# An antibody Fv at the surface of a SUI1 domain

The target is a eukaryotic SUI1 domain-containing protein.

Target sequence: MVDIDIQIPSAFDPFAEAKDSGAPGAKEYVHIRIQQRNGKKSLTTVQGLRKEFSYEKILKDLKKEFCCNGNVVQDKELGKVIQLQGDQRKNVSHFLVTAGVVKKDQIKIHGF

Starting Fv, numbered sequentially along each chain: VH: EVTLKESGPALVKPTQTLTLTCTFSGFSISEEFTVAGWIRQPPGKALEWLANIHWNDKKYYNPSLKNRLTISKDTSKNQVVLTMTNMDPVDTATYYCARLGGASFDVWGQGTMVTVSS VL: DIQMTQSPSSLSASVGDRVTITCLASEDIEIGLAWYQQKPGKAPKLLIYALNILKSGVPSRFSGSGSGTDYTLTISSLQPEDFATYYCQQSYSPSFTFGGGTKVEIK

Folding the sequences together gives this model.
């Protein structure tokens, strides 16, 4: 099994909130969001990680540690976004902080 | 398979400086998001975290010991090094190195017993 | 620095008993809790991380629970091989403090 397709509702845009950000990267936050879909599935997205990080490595580690499916999506304007099946917001925040990828005060958790 | 092995002296005299080395096998300490740490355990007592060093060279120390501890890494030898100054008999313990994975110490070395006595 | 208070310091129980071990954190640590088992003369072994996730190969009789400052390790049916000392550890803050340990003795 090489790839996992994540079914996304037609009205879903994982980049909607991020696209209205006009501010320079001086106050960059890592945004962790949840999308709820019809059919009881949820999707966690991670946006705003610095481009120097390997998103694919972060995804690999998250899938291993939290036994979840996921994908990296590329946006021409916003860069890479990590998508995970389920509500992984706390797990992602915990991993990023303990691995020293971001500080806790630089994470914004949305959708509650 | 990832393994860790501690090495250093078994006996140290009071006031001397202890240097311990942790050698990683099957895994690179320069791997992105890797965290390595040291934990000690005096005989019959609880685990005490000492220090960790992150992939980006960020370092954290136990606040009660921070003026005595230095942690560093030697990526060419795949090693993490702990130095502890001004050793005292109360520092007699088994010293473990460990890798932090997913926010917990998931791989440990076998430990090395260090006795501090005259 | 986050203090972890573990109780009891020791207990004796029979094979088949349900055993509960408690850790109290000095502040909210969210899911940043791990549990370790240590047998005499051995390095600690990770049992549970991120509050309630079992490390691969750990028997399902072990479970973790809790929130805020109150955390619990439960062994649902104690087995002879569970004779060990158990430690909690917070992984919310870089100091990564351990609890004082709980020695489980089998009668």
């Amino acid at each position: 099994m090489v790839d996992i397709d994540i079914q996304i509702p037609s009205a879903f845009d994982p980049f909607a909130e991020a696209k209205d950000s006009g501010a320079p990267g001086a106050k960059e936050y890592v945004h962790i969001r949840i999308q709820q879909r019809n059919g009881k599935k949820s999707l966690t997205t991670v946006q705003g990680l610095r481009k120097e990080f390997s998103y694919e490595k972060i995804l690999k580690d998250l899938k291993k540690e939290f036994c979840c499916n996921g994908n990296v999506v590329q946006d021409k304007e916003l860069g890479k976004v990590i998508q995970l099946q389920g509500d992984q917001r706390k797990n992602v925040s915990h991993f990023l902080v303990t691995a020293g990828v971001v500080k806790k005060d630089q994470i914004k958790i949305h959708g509650f | 398979e990832v393994t860790l092995k501690e090495s250093g002296p078994a006996l140290v005299k009071p006031t001397q400086t202890l240097t311990l080395t942790c050698t990683f096998s099957g895994f690179s300490i320069s791997e992105e998001f890797t965290v390595a740490g040291w934990i000690r355990q005096p005989p019959g007592k609880a685990l005490e975290w000492l220090a960790n060093i992150h992939w980006n060279d960020k370092k954290y120390y136990n606040p009660s010991l921070k003026n005595r501890l230095t942690i560093s890494k030697d990526t060419s030898k795949n090693q993490v090094v702990l130095t502890m100054t001004n050793m005292d008999p109360v520092d007699t313990a088994t010293y473990y190195c460990a890798r932090l994975g997913g926010a917990s110490f998931d791989v440990w070395g076998q430990g090395t017993m260090v006795t501090v006595s005259s | 620095d986050i203090q972890m208070t573990q109780s009891p310091s020791s207990l004796s129980a029979s094979v088949g008993d349900r055993v509960t071990i408690t850790c109290l954190a000095s502040e909210d640590i969210e899911i940043g809790l791990a549990w370790y088992q240590q047998k005499p003369g051995k390095a600690p072994k990770l049992l549970i991380y991120a509050l309630n996730i079992l490390k691969s190969g750990v028997p399902s009789r072990f479970s973790g629970s809790g929130s805020g400052t109150d955390y619990t390790l439960t062994i649902s049916s104690l087995q002879p091989e569970d004779f060990a000392t158990y430690y909690c550890q917070q992984s919310y803050s870089p100091s990564f403090t351990f609890g004082g340990g709980t020695k489980v003795e089998i009668k």

All structures and binding outcomes here are predictions drawn from computed models, not measurements.

## CDR-H3 and the light-chain framework

The first mutant, H:L100->V in CDR-H3, is predicted to diminish binding sharply. (H: and L: mark the antibody's heavy and light chains, and target residues have no prefix.) H:L100 only grazes T98, yet with valine the model finds no reliable placement for the Fv. So faint a contact does not explain the loss, although a shorter, beta-branched side chain might alter the loop's shape. The starting design remains the baseline, the best design so far and the parent of the next mutant.

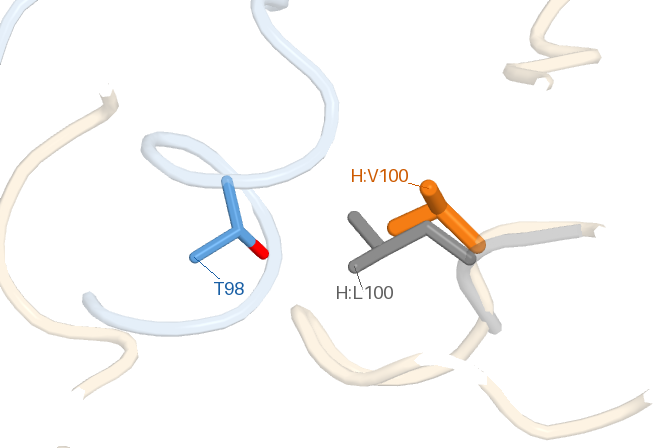
H:L100->V is overlaid on the baseline pose beside T98, with the old side chain gray, the new one orange and the target blue. Only one of the repeated predictions is pictured each time, with dashes for its possible hydrogen bonds; a bond that most other predictions lack is treated as absent in the text.

L:Y49->E, in the framework, is also predicted to diminish binding greatly. The tyrosine lies against E65 and hydrogen bonds to its backbone, whereas the mutant has no dependable bound structure. Glutamate probably fails both by removing the ring and by bringing a negative charge up to an acidic residue. H:L100 and L:Y49 both stay.

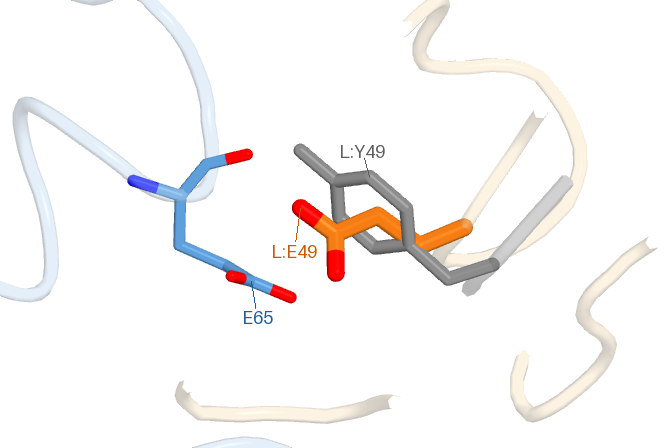
L:Y49->E is shown with target residue E65.

The double mutant H:G102->A/H:A103->V is predicted to boost binding. Alanine at H:102 packs against E65 and F95, which glycine only brushed. Valine at H:103 rests on H94 and F95, where alanine had made glancing contact with H94 and T98. Fuller nonpolar packing on this helical surface is a plausible cause, but this comparison cannot divide the credit. Both mutations enter the baseline.

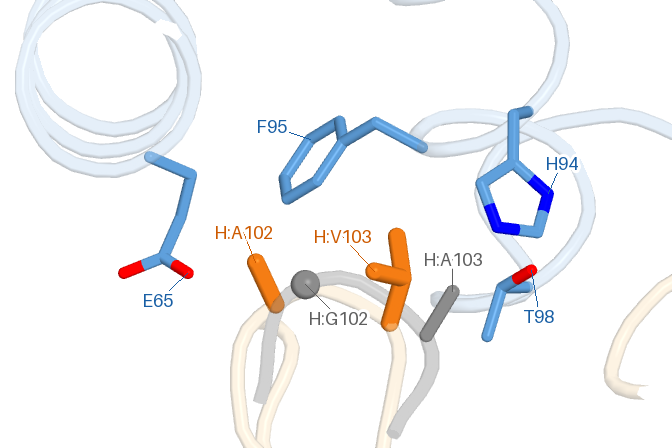
H:G102->A/H:A103->V appears with E65, H94, F95 and T98.

## CDR-H1 and the middle of CDR-H3

H:F33->V, in CDR-H1, is predicted to diminish binding severely. Phenylalanine spans F53, K57, I58 and V101, and with valine the complex can no longer be modeled with confidence. Valine is also hydrophobic, so this largely nonpolar patch seems to need the reach and broad face of the ring. The baseline keeps H:F33.

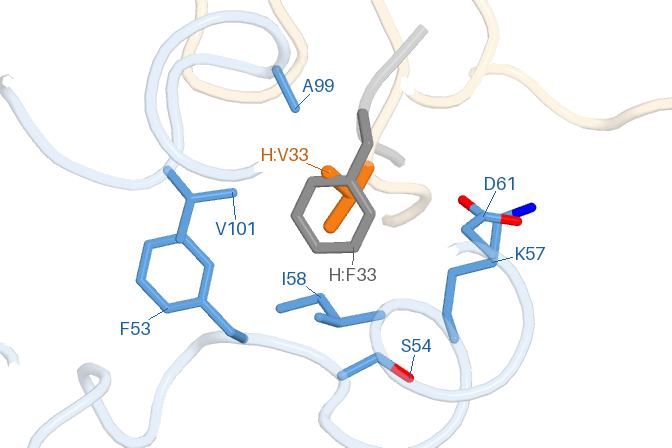
H:F33->V is drawn among F53, S54, K57, I58, D61, A99 and V101.

The reversion H:A102->G is predicted to boost binding. It gives up alanine's packing on E65 and F95 for light contact with those residues and T98. Meanwhile H:W55, in CDR-H2, leaves F53, loses its hydrogen bond to the A99 backbone and settles against A99, G100 and V101. Glycine may allow the loop a more comfortable fit, worth more than the lost packing.

This mutant becomes the baseline. It differs from the start only by H:A103->V, which singles out the valine as the source of the earlier gain.

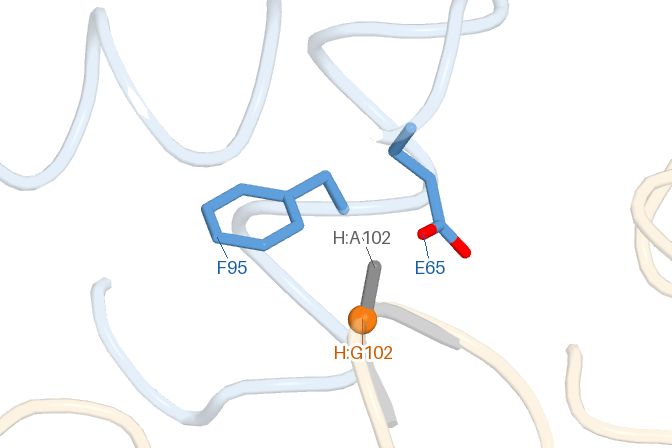
H:A102->G is shown next to E65 and F95.

With H:E32->L, predicted binding is essentially unchanged. A hydrogen bond to the S54 backbone gives way to packing against K57, while H:W55 returns to its earlier contacts with F53 and the A99 backbone. The exchanges appear to balance, suggesting that the bond to S54 is replaceable. The mutation is not carried forward.

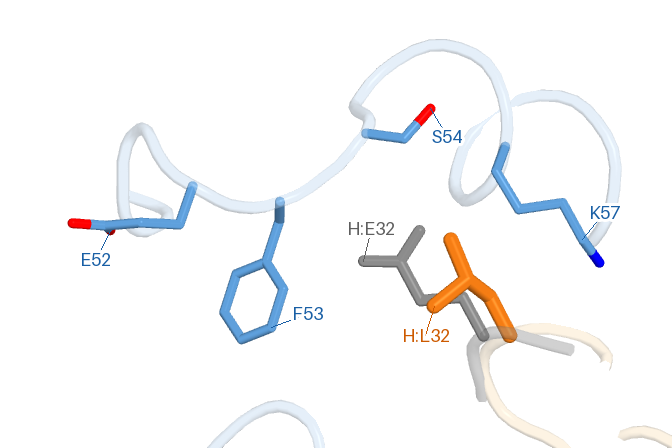
H:E32->L appears alongside E52, F53, S54 and K57.

## The loops facing E65 and H94

Histidine at H:103, in the mutant H:V103->H, is predicted to diminish binding steeply. In the baseline, valine nestles against H94, F95 and T98 while its backbone hydrogen bonds to E65. Histidine lies against E65 and H94 but loses that bond and the packing on F95 and T98. A new hydrogen bond from the L:S91 backbone to H94 does not compensate. The site seems better suited to a compact aliphatic group than to a larger, polar ring, and valine is retained.

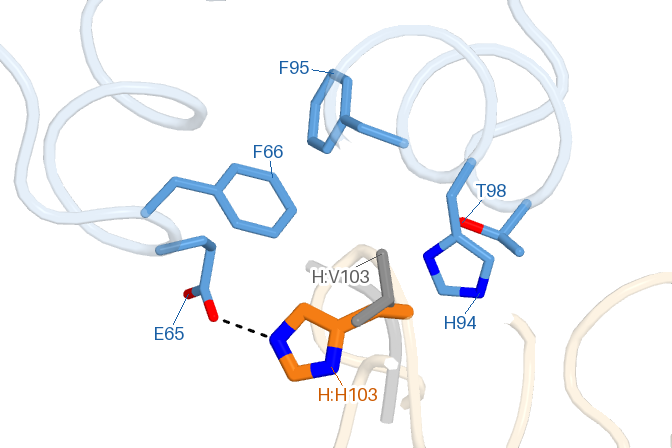
H:V103->H is shown with E65, F66, H94, F95 and T98.

H:G102->I/H:V103->Y is predicted to diminish binding by a wide margin. Glycine's close approach to E65, F95 and T98 and valine's neighboring packing give way to a complex with no trustworthy arrangement. Both replacements add bulk, so crowding is a reasonable inference, though either could be responsible. Neither is kept.

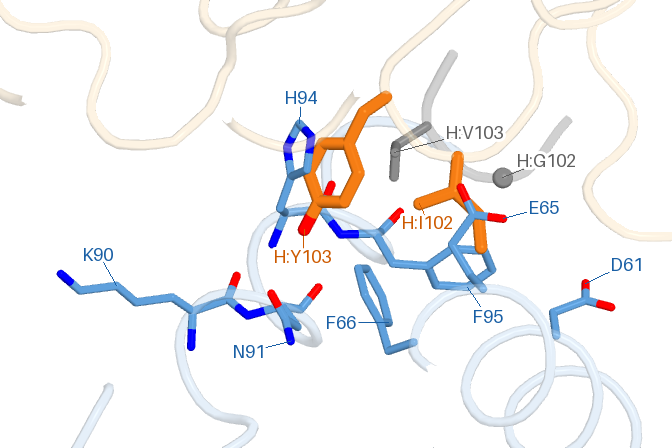
H:G102->I/H:V103->Y is superposed on the baseline pose with D61, E65, F66, K90, N91, H94 and F95.

A mutant spanning both chains, H:G101->A/L:S91->D, is predicted to diminish binding strongly. H:G101 skims E65, and L:S91 in CDR-L3 hydrogen bonds to H94 and, through its backbone, to T98. The mutant's contacts are too uncertain to read. The added methyl group may strain CDR-H3, or the aspartate may be costly to bury, and the pair does not distinguish these possibilities. The baseline stands.

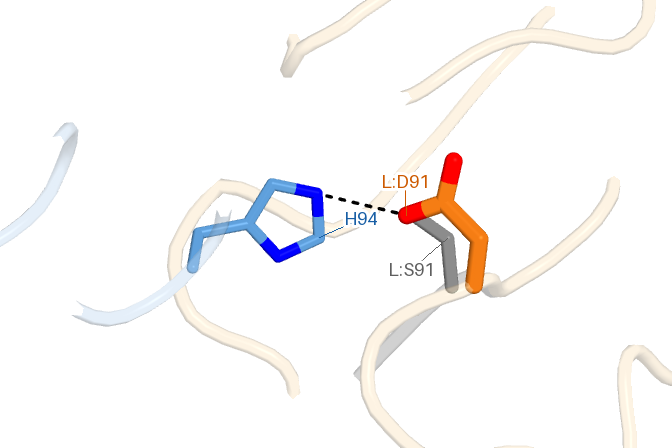
L:S91->D is drawn beside H94.

H:V103->A/L:G32->S is predicted to diminish binding. Serine in CDR-L1 forms a hydrogen bond with H94, which glycine scarcely reached. Alanine keeps the backbone bond to E65 and the contact with H94 but no longer packs against F95 or T98, and H:E32 loses its bond to S54. Since valine has already outperformed alanine at H:103, its removal probably contributes to the loss. The serine's own effect is unresolved, and both mutations are set aside.

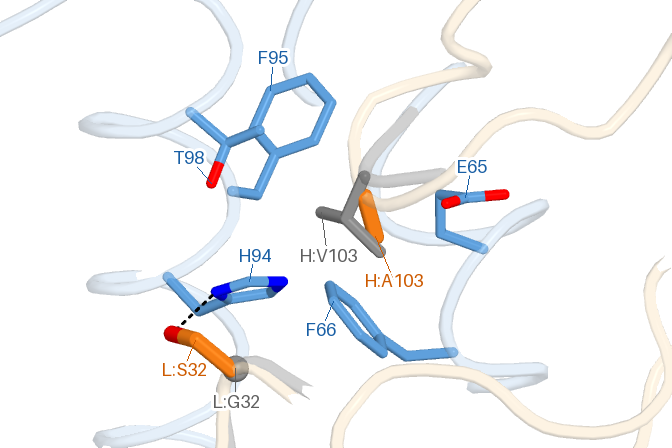
H:V103->A/L:G32->S appears with E65, F66, H94, F95 and T98.

## Along the helix bearing K57 and D61

In CDR-H1, H:E31->W/H:E32->S is predicted to diminish binding. H:E31 lies along K57 and forms a salt bridge with it, whereas tryptophan finds no lasting partner. Serine at H:32 drops the bond to the S54 backbone and only brushes K57. H:W55 again shifts to F53 and the A99 backbone. Because H:E32->L tolerates both that shift and the loss of the S54 bond, the missing salt bridge is the likelier cause, though it is not tested alone. Both glutamates remain.

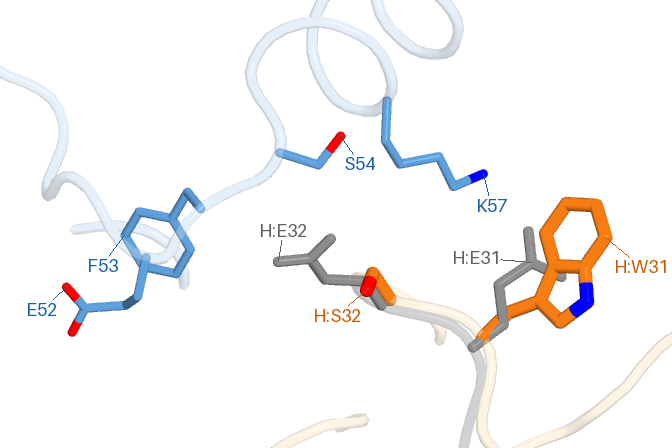
H:E31->W/H:E32->S is shown near E52, F53, S54 and K57.

The single mutation H:G102->D is predicted to diminish binding drastically. Glycine sits just within reach of E65, F95 and T98, and aspartate leaves the Fv without a convincing position on the target. Repulsion from E65 and nearby D61 may contribute. Even neutral alanine fares worse than glycine here, so limited room or backbone geometry probably matters too. Glycine is kept.

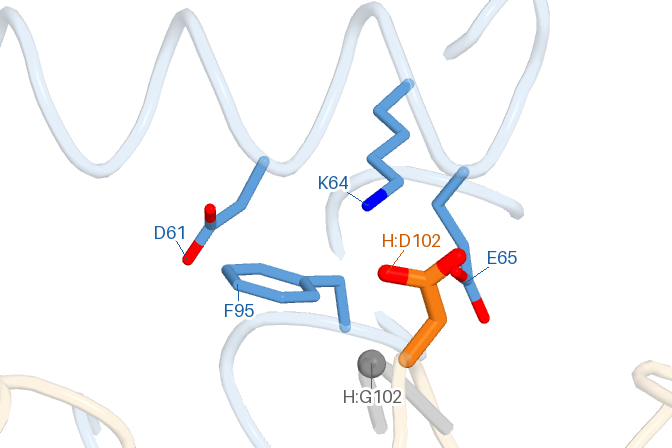
H:G102->D is overlaid on the baseline pose with D61, K64, E65 and F95.

Together, H:F33->T/H:G102->R are predicted to diminish binding greatly. The pair removes the ring that covers F53, K57, I58 and V101 and puts a long side chain where glycine approaches E65. No reliable complex results. Arginine could in principle pair with the acidic helix, but any such benefit is insufficient here. Both positions are sensitive when changed alone, so both may contribute, and the baseline is unchanged.

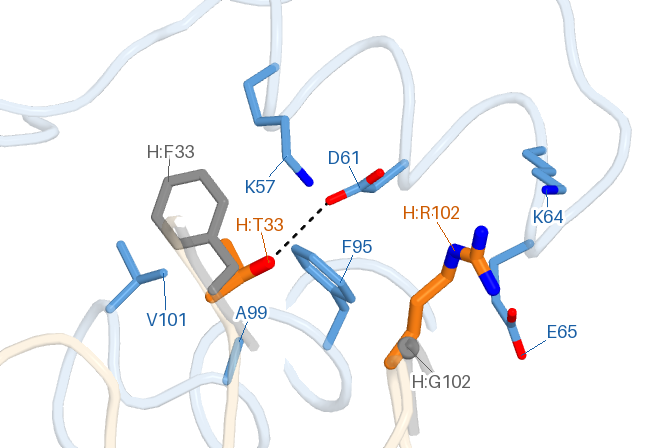
H:F33->T/H:G102->R is drawn with K57, D61, K64, E65, F95, A99 and V101.

## CDR-H2 and the surface around A99

H:H54->F/L:G32->L is predicted to diminish binding sharply. H:H54 rests on A99 and hydrogen bonds to its backbone, while L:G32 lightly touches H94. The mutant has no well-defined binding mode. Phenylalanine cannot supply histidine's side-chain hydrogen bond, and leucine may crowd H94, but their effects cannot be separated. Neither mutation is adopted.

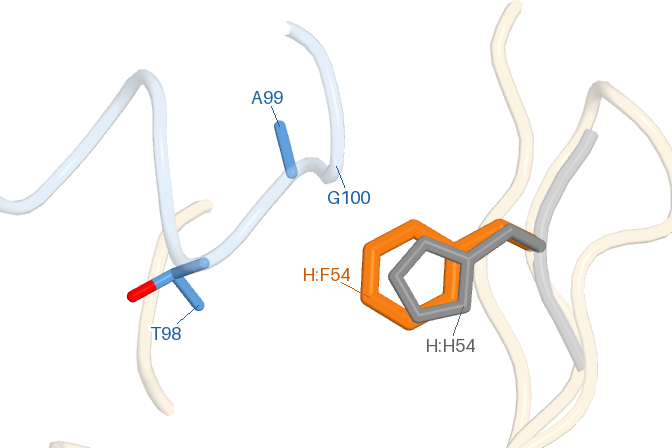
H:H54->F is superposed on the baseline pose beside T98, A99 and G100.

The charge reversal H:K58->D, in CDR-H2, is predicted to boost binding. Neither lysine nor aspartate makes a persistent contact with the target, and H:W55 loses its packing on V101, so direct contacts do not explain the gain. One possibility is a more favorable long-range interaction with the target's K103 and K104. The mutation joins the baseline.

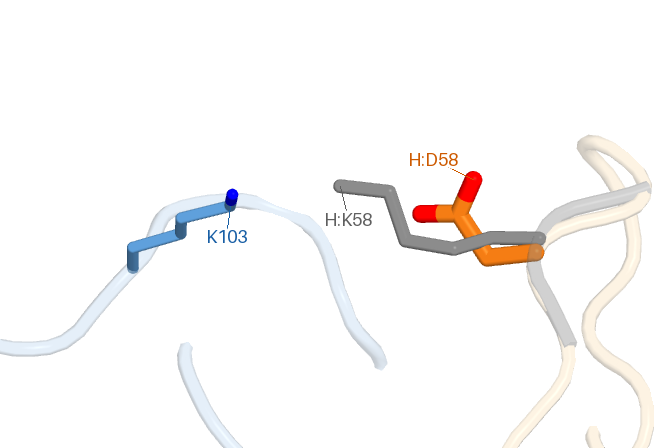
H:K58->D is shown with target residue K103.

## The interface as a whole

The best design overall carries H:K58->D/H:A103->V, a combination predicted to boost binding greatly over the start, and its interface is modeled with confidence.

Final Fv: VH: EVTLKESGPALVKPTQTLTLTCTFSGFSISEEFTVAGWIRQPPGKALEWLANIHWNDDKYYNPSLKNRLTISKDTSKNQVVLTMTNMDPVDTATYYCARLGGVSFDVWGQGTMVTVSS VL: DIQMTQSPSSLSASVGDRVTITCLASEDIEIGLAWYQQKPGKAPKLLIYALNILKSGVPSRFSGSGSGTDYTLTISSLQPEDFATYYCQQSYSPSFTFGGGTKVEIK

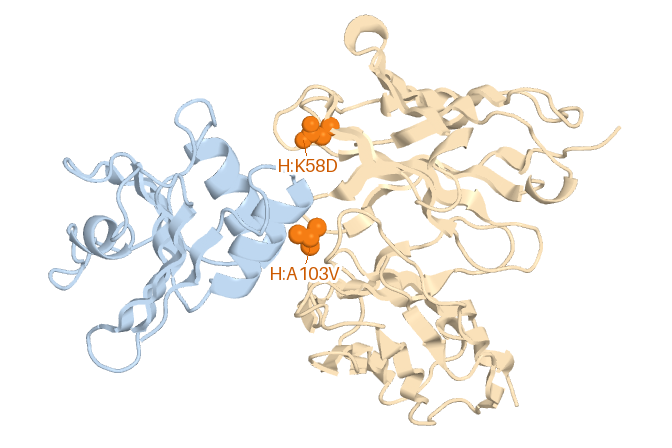
The final complex has the target in pale blue and the Fv in pale orange, with the side chains from H:K58->D/H:A103->V as orange spheres.

The predictions favor nonpolar side chains sized to their sites: a large aromatic ring at H:33 for F53, K57, I58 and V101, and a compact valine at H:103 for H94, F95 and T98. They also favor glycine at H:102 and leucine at H:100. Target E65 is best met by neutral hydrogen-bonding partners, namely the H:V103 backbone and the tyrosine at L:49.

Around this core, the model favors acidic residues near the target's lysines. H:E31 forms a salt bridge with K57 and L:E30 with K104, while aspartate at H:58 helps without a lasting contact. H:H54 and H:W55 hydrogen bond to the A99 backbone. Further packing comes from H:W55 on F53, H:V35 on A99, L:I31 on K90, N91 and H94, L:I53 on F66 and L:Y92 on K104, although no mutant tests these packing residues. H:32 is more permissive, accepting leucine as readily as glutamate.

The predictions disfavor shrinking H:F33 or H:L100, placing an acid beside E65, and exchanging H:V103 for either a smaller side chain or a polar ring. They also argue against adding a side chain at H:102, even one that makes more contact with the target.